# Minibinder design against a hydrogenase maturation protease

Target: MEETAATLILGVGNVALGDEGFGIHVARRIKEIGVSDNVKVEAGGVAGFDLLGLLPGVERLVIVDVMDADMPPGEIGWFELDKDFKSSEASKLSFHQVGVVELLQIAGVIGLKPKVEFLVTRPTRIEWSFELSADVQQAADKAVQHLQRLFPRRAA

Starting binder: RDYDYDDYDDDKEYNRERSYEMLEYMIRQVIDYMKRIDRFIKLVYEIYRESGDPSIVRALLKILQKFIMEIILEFIRFIEIFIRDFAQ

The predicted pose of the binder on its target:
Amino acid sequence: MEETAATLILGVGNVALGDEGFGIHVARRIKEIGVSDNVKVEAGGVAGFDLLGLLPGVERLVIVDVMDADMPPGEIGWFELDKDFKSSEASKLSFHQVGVVELLQIAGVIGLKPKVEFLVTRPTRIEWSFELSADVQQAADKAVQHLQRLFPRRAA
Amino acid sequence: RDYDYDDYDDDKEYNRERSYEMLEYMIRQVIDYMKRIDRFIKLVYEIYRESGDPSIVRALLKILQKFIMEIILEFIRFIEIFIRDFAQ
Repeated sequence: MEETAATLILGVGNVALGDEGFGIHVARRIKEIGVSDNVKVEAGGVAGFDLLGLLPGVERLVIVDVMDADMPPGEIGWFELDKDFKSSEASKLSFHQVGVVELLQIAGVIGLKPKVEFLVTRPTRIEWSFELSADVQQAADKAVQHLQRLFPRRAA
Repeated sequence: RDYDYDDYDDDKEYNRERSYEMLEYMIRQVIDYMKRIDRFIKLVYEIYRESGDPSIVRALLKILQKFIMEIILEFIRFIEIFIRDFAQ
């Protein structure tokens, strides 16, 4: 039996397309730094394939992604699905195109009902690059700091 | 500015190396997506075995169809960026 984590942080996007790599960069950095033992961190591109298999035992799902939203450059947003961020707005996320809402609805039918939250930033540049723009790099730094505060690593 | 043949050869080599890097990345992504699709199909099979409900399987396979379409659209966008950045 696999050890279960109460919280799953899932970084999504495309690391080869500039700012669309935001979620991947944040997840990789948090994985390197380390977080509390009850938090699992995954970095994946088309996250819909992996999400269903990752949900058993998860009570809290945090998806890290870019969002087409009216936000100041370099800032982050934190939203809860179906409380602060409606499922009808999912088209604004890069993750939206994989049918994440439908997947979560099916997961709920089979008993997998985590609280779903989004940690997002507004992308500014989409290009062949493994690097974030300056604005989105600033957002990634803020996102990492925020996640470290929420899920601090304890002495081992 | 410098019209030296050495400068021209360096720029051509740099662009060729970047285009190979991009194509290699695309090939690795195809392989990775195929492995992830395989894992998803195996998971769907396990869910069907446990539930016996074909309507859940149908819903999951529709999601797989959306995943495949998204992968295709991502590669199309990737190709568009490649043409924009390297095929001028």

Two binder helices lay across a site on the protease running from target W128 and F130, past N14 and F49, to L52 and I106, with the acidic E20, D50 and E102 alongside. All structures and binding outcomes here were computed, not measured.

## Trial 1: R18Y/R36P/I47V

Binder R18 hydrogen-bonded to the target's W128 backbone, R36 engaged target V46, F49 and D50, and I47 grazed target L52 and I110. Predicted affinity decreased relative to the starting design. No reliable pose emerged, perhaps because proline disrupted the first helix.

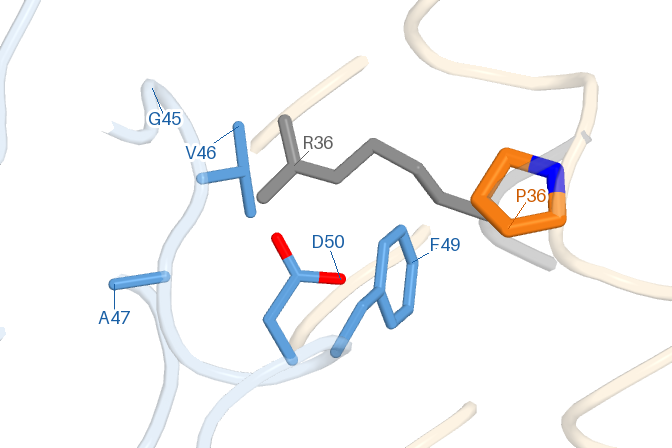
R36P overlaid on the earlier pose near target V46, F49 and D50, with the old side chain gray, the new orange and the target blue. Only one of the repeated predictions is pictured each time, with dashes for its possible hydrogen bonds; the text counts only contacts that most of the models share.

## Trial 2: R18N/L64V/F86W

Binder R18 and F86 contacted target W128, while L64 rested on target F49. The variant underperformed in silico. Its placement was uncertain, leaving the cause unresolved.

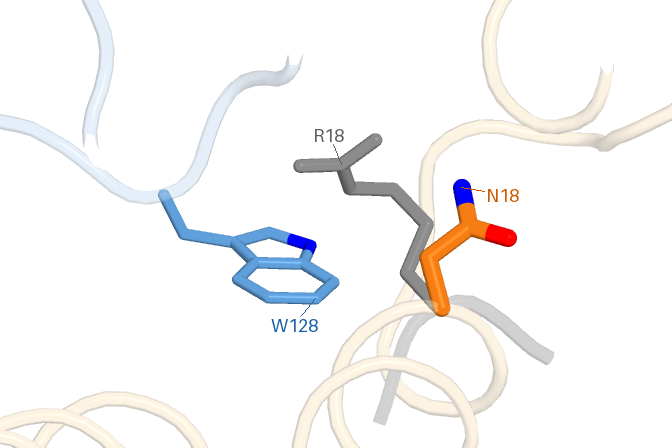
R18N overlaid on the earlier pose beside target W128.

## Trial 3: M22S/L60Y/R84N

Binder M22 touched target W128, L60 met target L52 and I106, and R84 bonded to the target's I126 backbone. Predicted affinity fell sharply. No dependable pose remained; both ends of the interface may have been disturbed.

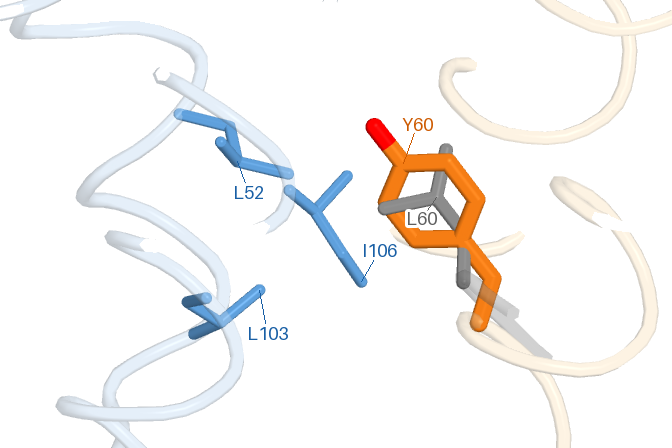
L60Y near target L52, L103 and I106.

## Trial 4: F67L/E70I/F86I

Binder F67 covered target G48, F49 and V98, E70 touched target Q97 and V98, and F86 met target W128. Predicted affinity was essentially unchanged, and the starting design remained the current lead. L67 kept G48 and F49, I70 reached target F95, and I86 lost steady contact. Gains and losses may have cancelled.

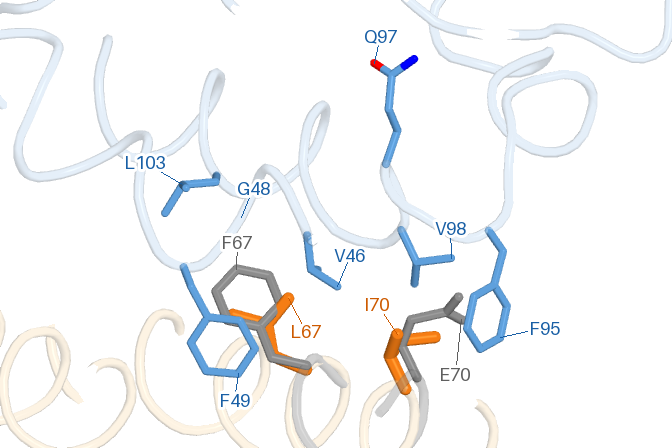
F67L/E70I near target G48, F49, F95 and V98.

## Trial 5: R36K/F67Q/F78M

Binder R36 bonded to the target's V46 backbone and D50, F67 covered target G48, F49 and V98, and F78 touched target A16, L17 and W128. The variant far outperformed the starting design in silico and became the current lead.

K36 bonded to the target's G44 backbone, Q67 stayed against F49, and M78 fitted against target N14, L17 and W128. Binder E21 gained a hydrogen bond to W128, and binder Y33 one to the V46 backbone. Flexible side chains replacing two rings may have let the helices settle, though no mutation was isolated.

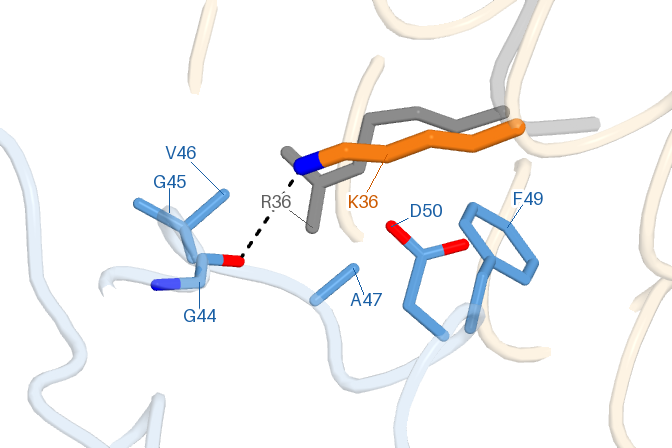
R36K beside target G44, V46, F49 and D50.

## Trial 6: E21D/R39G/A59W/F86D

Binder E21 and F86 contacted target W128, R39 paired with target D50, and A59 grazed target I106. The set was predicted to destabilize the complex greatly. W59 reached target Q105, I106 and V109, but the other mutated residues lost steady contact. The added packing apparently could not replace the W128 contacts and salt bridge.

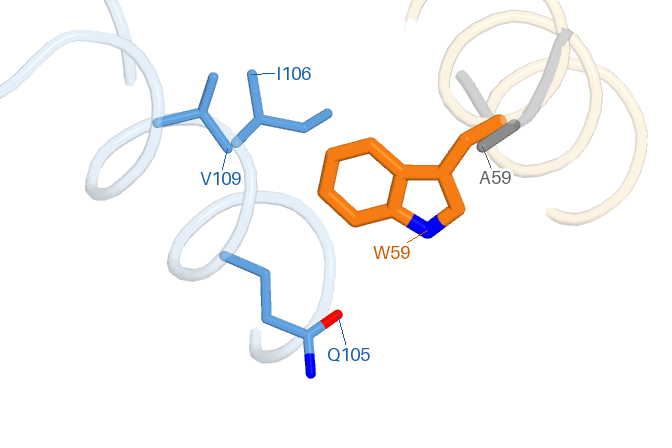
A59W near target Q105, I106 and V109, with the old binder overlaid on the new pose.

## Trial 7: Y25H/L43Y/R77K

Binder Y25 lay on target V15, A16 and F130, L43 touched target L52, and R77 paired with target E20. This was a much poorer predicted binder. K77 kept the salt bridge and Y43 added target G53, but H25 lost V15. The hydrogen bonds from binder E21 and Y33 also vanished, suggesting the first helix sat less well.

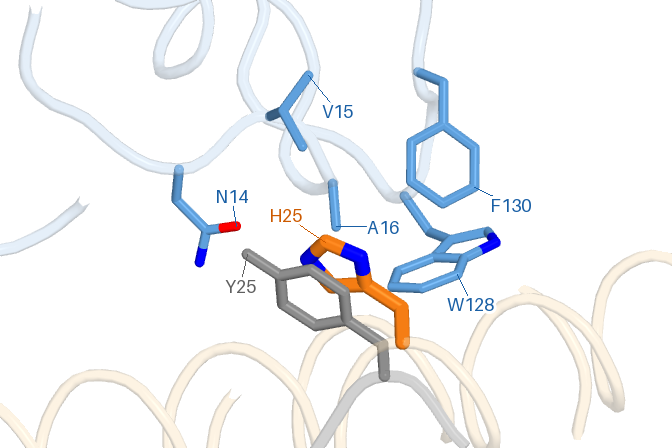
Y25H beside target V15, A16 and F130.

## Trial 8: R18V/Q67I/R77D/F86I

Binder R18 had no steady partner, while Q67, R77 and F86 contacted target F49, E20 and W128, respectively. The variant underperformed badly in silico. It had no trustworthy pose; repulsion between D77 and E20 was one plausible contributor.

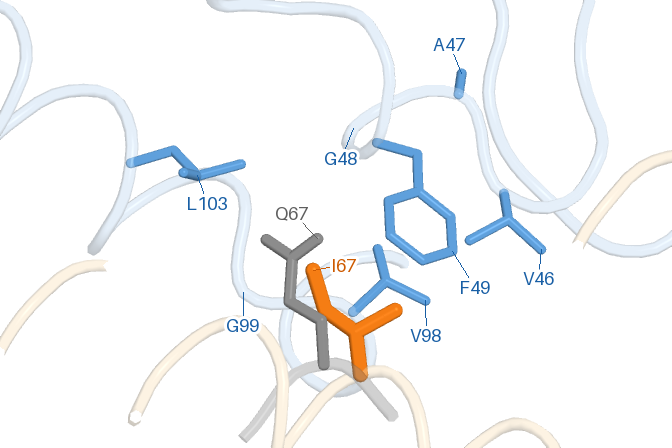
Q67I near target G48, F49 and G99.

## Trial 9: Y33H/F40I/E70K/R84T

Binder Y33 and R84 bonded to the target backbone at V46 and I126, F40 covered target F49 and L52, and E70 touched target F95. Predicted affinity dropped steeply. Both backbone bonds disappeared, I40 lost L52, and K70 shifted to target V98 and G99. The shorter residues at 33, 40 and 84 probably lacked reach.

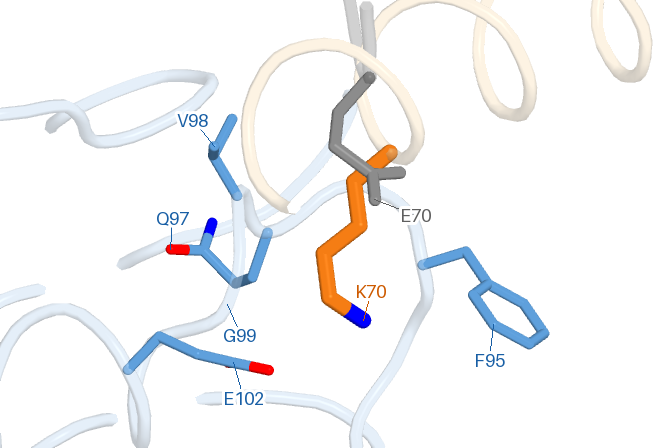
E70K near target F95, V98 and G99.

## Trial 10: I63A/E70I/I71V/R77K

Binder I63 touched target E102 and I106, E70 met target F95, I71 lay on target A47 and F49, and R77 paired with target E20. The combination was predicted to stabilize the complex and became the current lead.

I70 packed against target V46 and F95, V71 retained F49, and K77 added target L17 while keeping its salt bridge. Binder Q67 now hydrogen-bonded to the target's G48 and G99 backbone. Trimming its neighbors at 63 and 71 may have let the amide approach these glycines, which have no side chains to shield them.

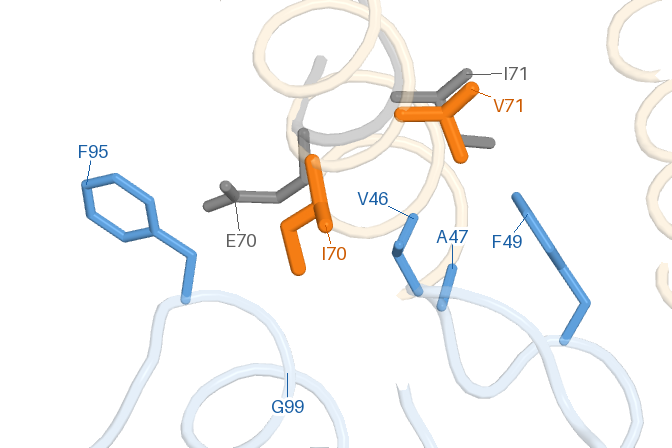
E70I/I71V near target V46, F49 and F95.

## Trial 11: M22L/L60D/Q67A/D85N

Binder M22 and D85 contacted target W128, L60 touched target I106, and Q67 bonded to target G48 and G99. Predicted affinity decreased greatly. The pose became uncertain, plausibly because alanine could not replace the amide's bonds and aspartate brought charge to a hydrophobic patch.

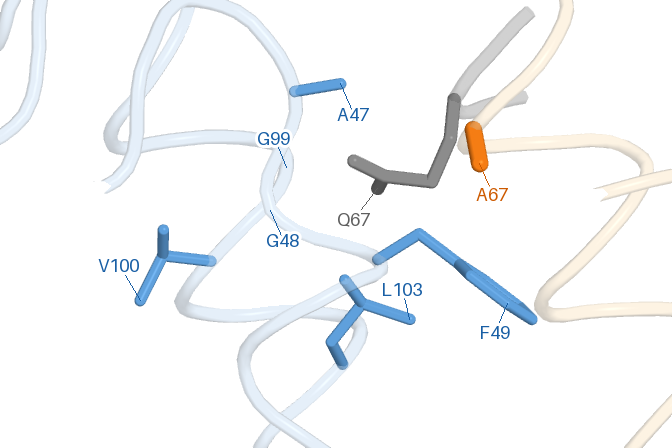
Q67A near target G48, F49 and G99.

## Trial 12: L43N/E74D/M78D/F82L

Binder L43 touched target L52, E74 bonded to target N14 near E20, and M78 and F82 leaned on target W128. The variant fell far behind in silico. No convincing pose formed; D78 may have suited the nonpolar surface poorly while adding negative charge near E20.

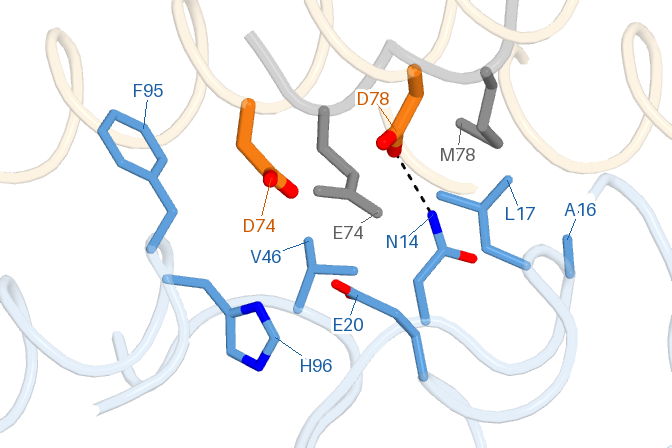
E74D/M78D near target N14, L17 and E20.

## Trial 13: L64V/V71I/E74T/F82M

Binder L64 and V71 flanked target F49, E74 bonded to target N14, and F82 touched target W128. A much poorer predicted binder resulted. I71 added target A47, but V64 only grazed F49, T74 lost N14, and M82 lost W128. Bonds from binder E21 and Y25 also disappeared, suggesting that the N14–W128 end had loosened.

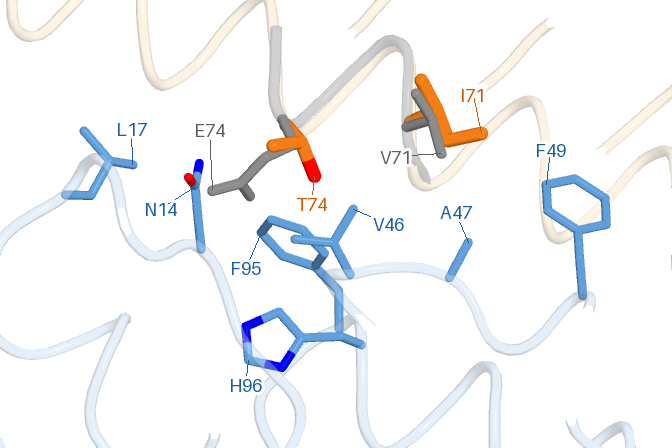
E74T/V71I near target N14, A47 and F49.

## Trial 14: K36R/I56N/A63V

Binder K36 contacted target F49 and D50, I56 touched target I110, and A63 skimmed target L103 and I106. Predicted affinity decreased. R36 added a bond to target G44 and V63 packed more fully, but N56 scarcely reached I110 and binder F40 lost L103. The contacts did not clearly explain the decline.

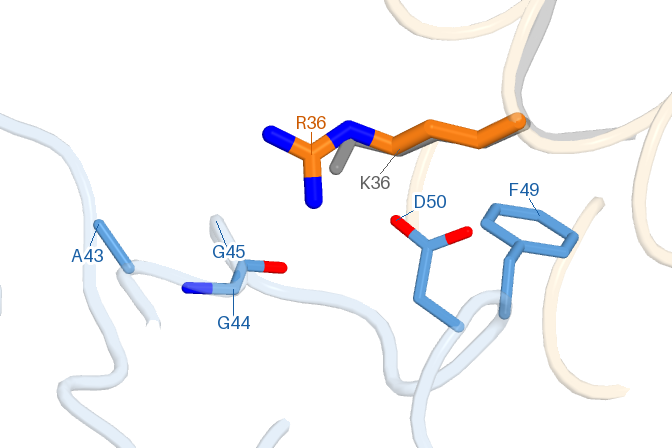
K36R beside target G44, F49 and D50.

## Trial 15: I37L/E74V/K77V

Binder I37 touched target F49, E74 bonded to target N14, and K77 paired with target E20. These mutations were predicted to destabilize the complex severely. L37 only brushed F49, and the valines lost both polar interactions. Bonds from binder E21, Y25 and Y33 went too, so the damage probably spread across both helices.

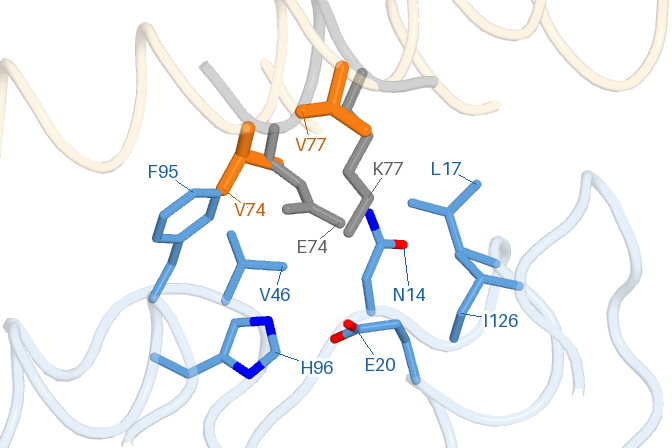
E74V/K77V near target N14, L17 and E20.

## Trial 16: M22L/Y25W/L60M/I68Y

Binder M22, L60 and I68 touched target W128, I106 and F49, respectively, and Y25 bonded to target N14. The variant underperformed in silico. L22 kept W128 and W25 reached it too, but lost the N14 bond, while M60 and Y68 made only glancing contact. Binder E21 lost W128 and F130, possibly displaced by the larger ring.

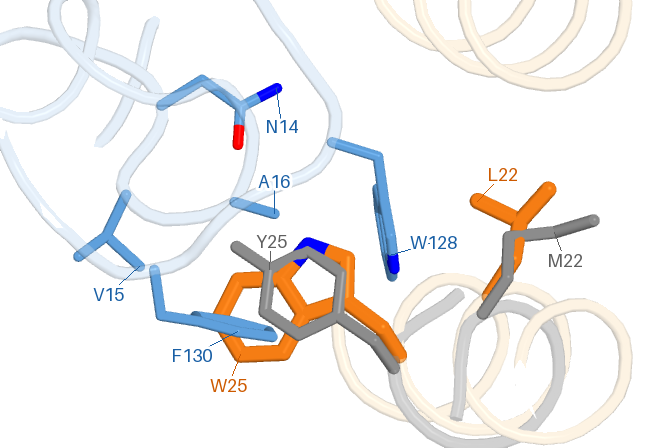
Y25W/M22L near target N14, W128 and F130.

## Trial 17: Q67N/I68M/E74I/R84K

Binder Q67 bonded to target G48 and G99, E74 to target N14, and R84 to target I126; I68 touched target F49. Predicted affinity plunged. No pose was well defined, perhaps because asparagine fell short of the glycines and isoleucine could not bond to N14.

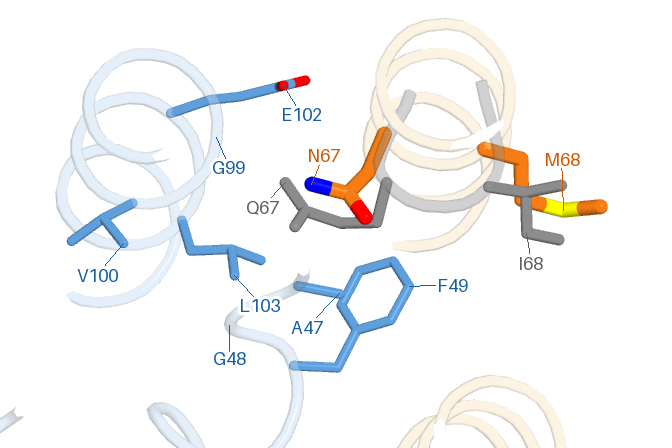
Q67N/I68M near target G48, F49 and G99.

## Trial 18: I70A/E74Y/D85M

Binder I70 lay on target V46 and F95, E74 bonded to target N14, and D85 to the target's W128 backbone. This was a far poorer predicted binder. Y74 kept the N14 bond and added packing, so that bond alone was apparently insufficient. A70 barely reached F95, M85 lost contact, and binder E21 and Y25 lost their hydrogen bonds.

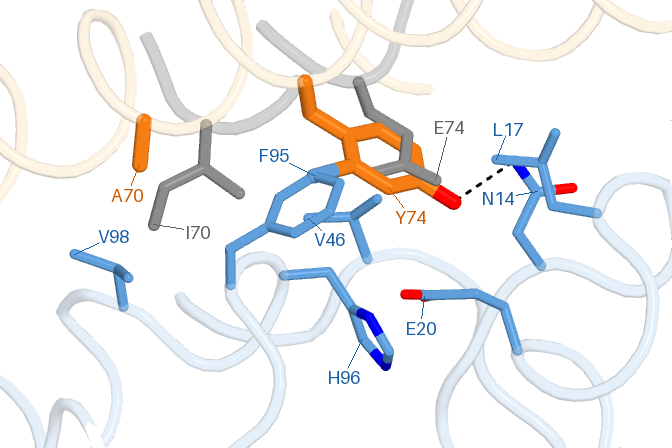
E74Y/I70A near target N14, V46 and F95.

## The best design and what the target wants

The best design came from trial 10 and carried R36K/I63A/F67Q/E70I/I71V/R77K/F78M. It far outperformed the starting design in silico, with a confidently modelled interface.

Final binder: RDYDYDDYDDDKEYNRERSYEMLEYMIRQVIDYMKKIDRFIKLVYEIYRESGDPSIVRALLKALQKQIMIVILEFIKMIEIFIRDFAQ

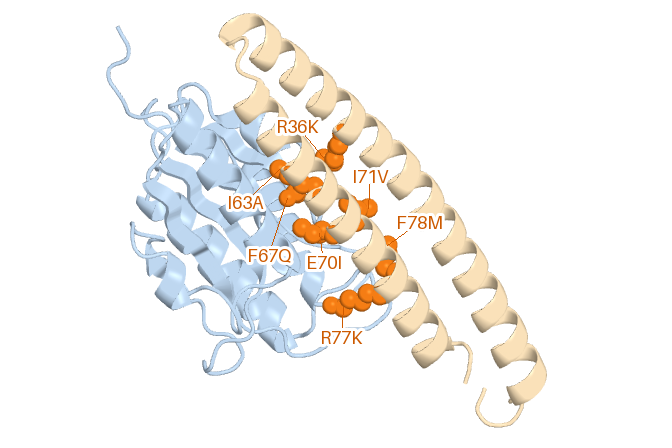
The final complex, with the target pale blue, the binder pale orange and mutated side chains as orange spheres.

The predictions favored a hydrophobic cradle for target F49, built from binder Y33, I37, F40, L64, I68 and V71. Nonpolar binder residues at 43, 56, 60 and 70 covered target L52, I110, I106 and F95, while M22, M78 and F82 packed around target W128.

They also favored polar side chains with enough reach: binder Q67 for the target's G48 and G99 backbone, ideally with small neighbors at 63 and 71; E21 and D85 for target W128; Y25 and E74 for target N14; and Y33 and R84 for the target's V46 and I126 backbone. Positive charges at binder 36 and 39 faced target D50, at 66 target E102, and at 77 target E20.

The predictions disfavored adding acids at binder 60, 77 or 78, and trading hydrogen bonds for bulk. Every variant that replaced Q67 or E74 fared much worse in silico, despite E74 lying near the like-charged E20. Because mutations always came in groups, these position-specific preferences remained inferences.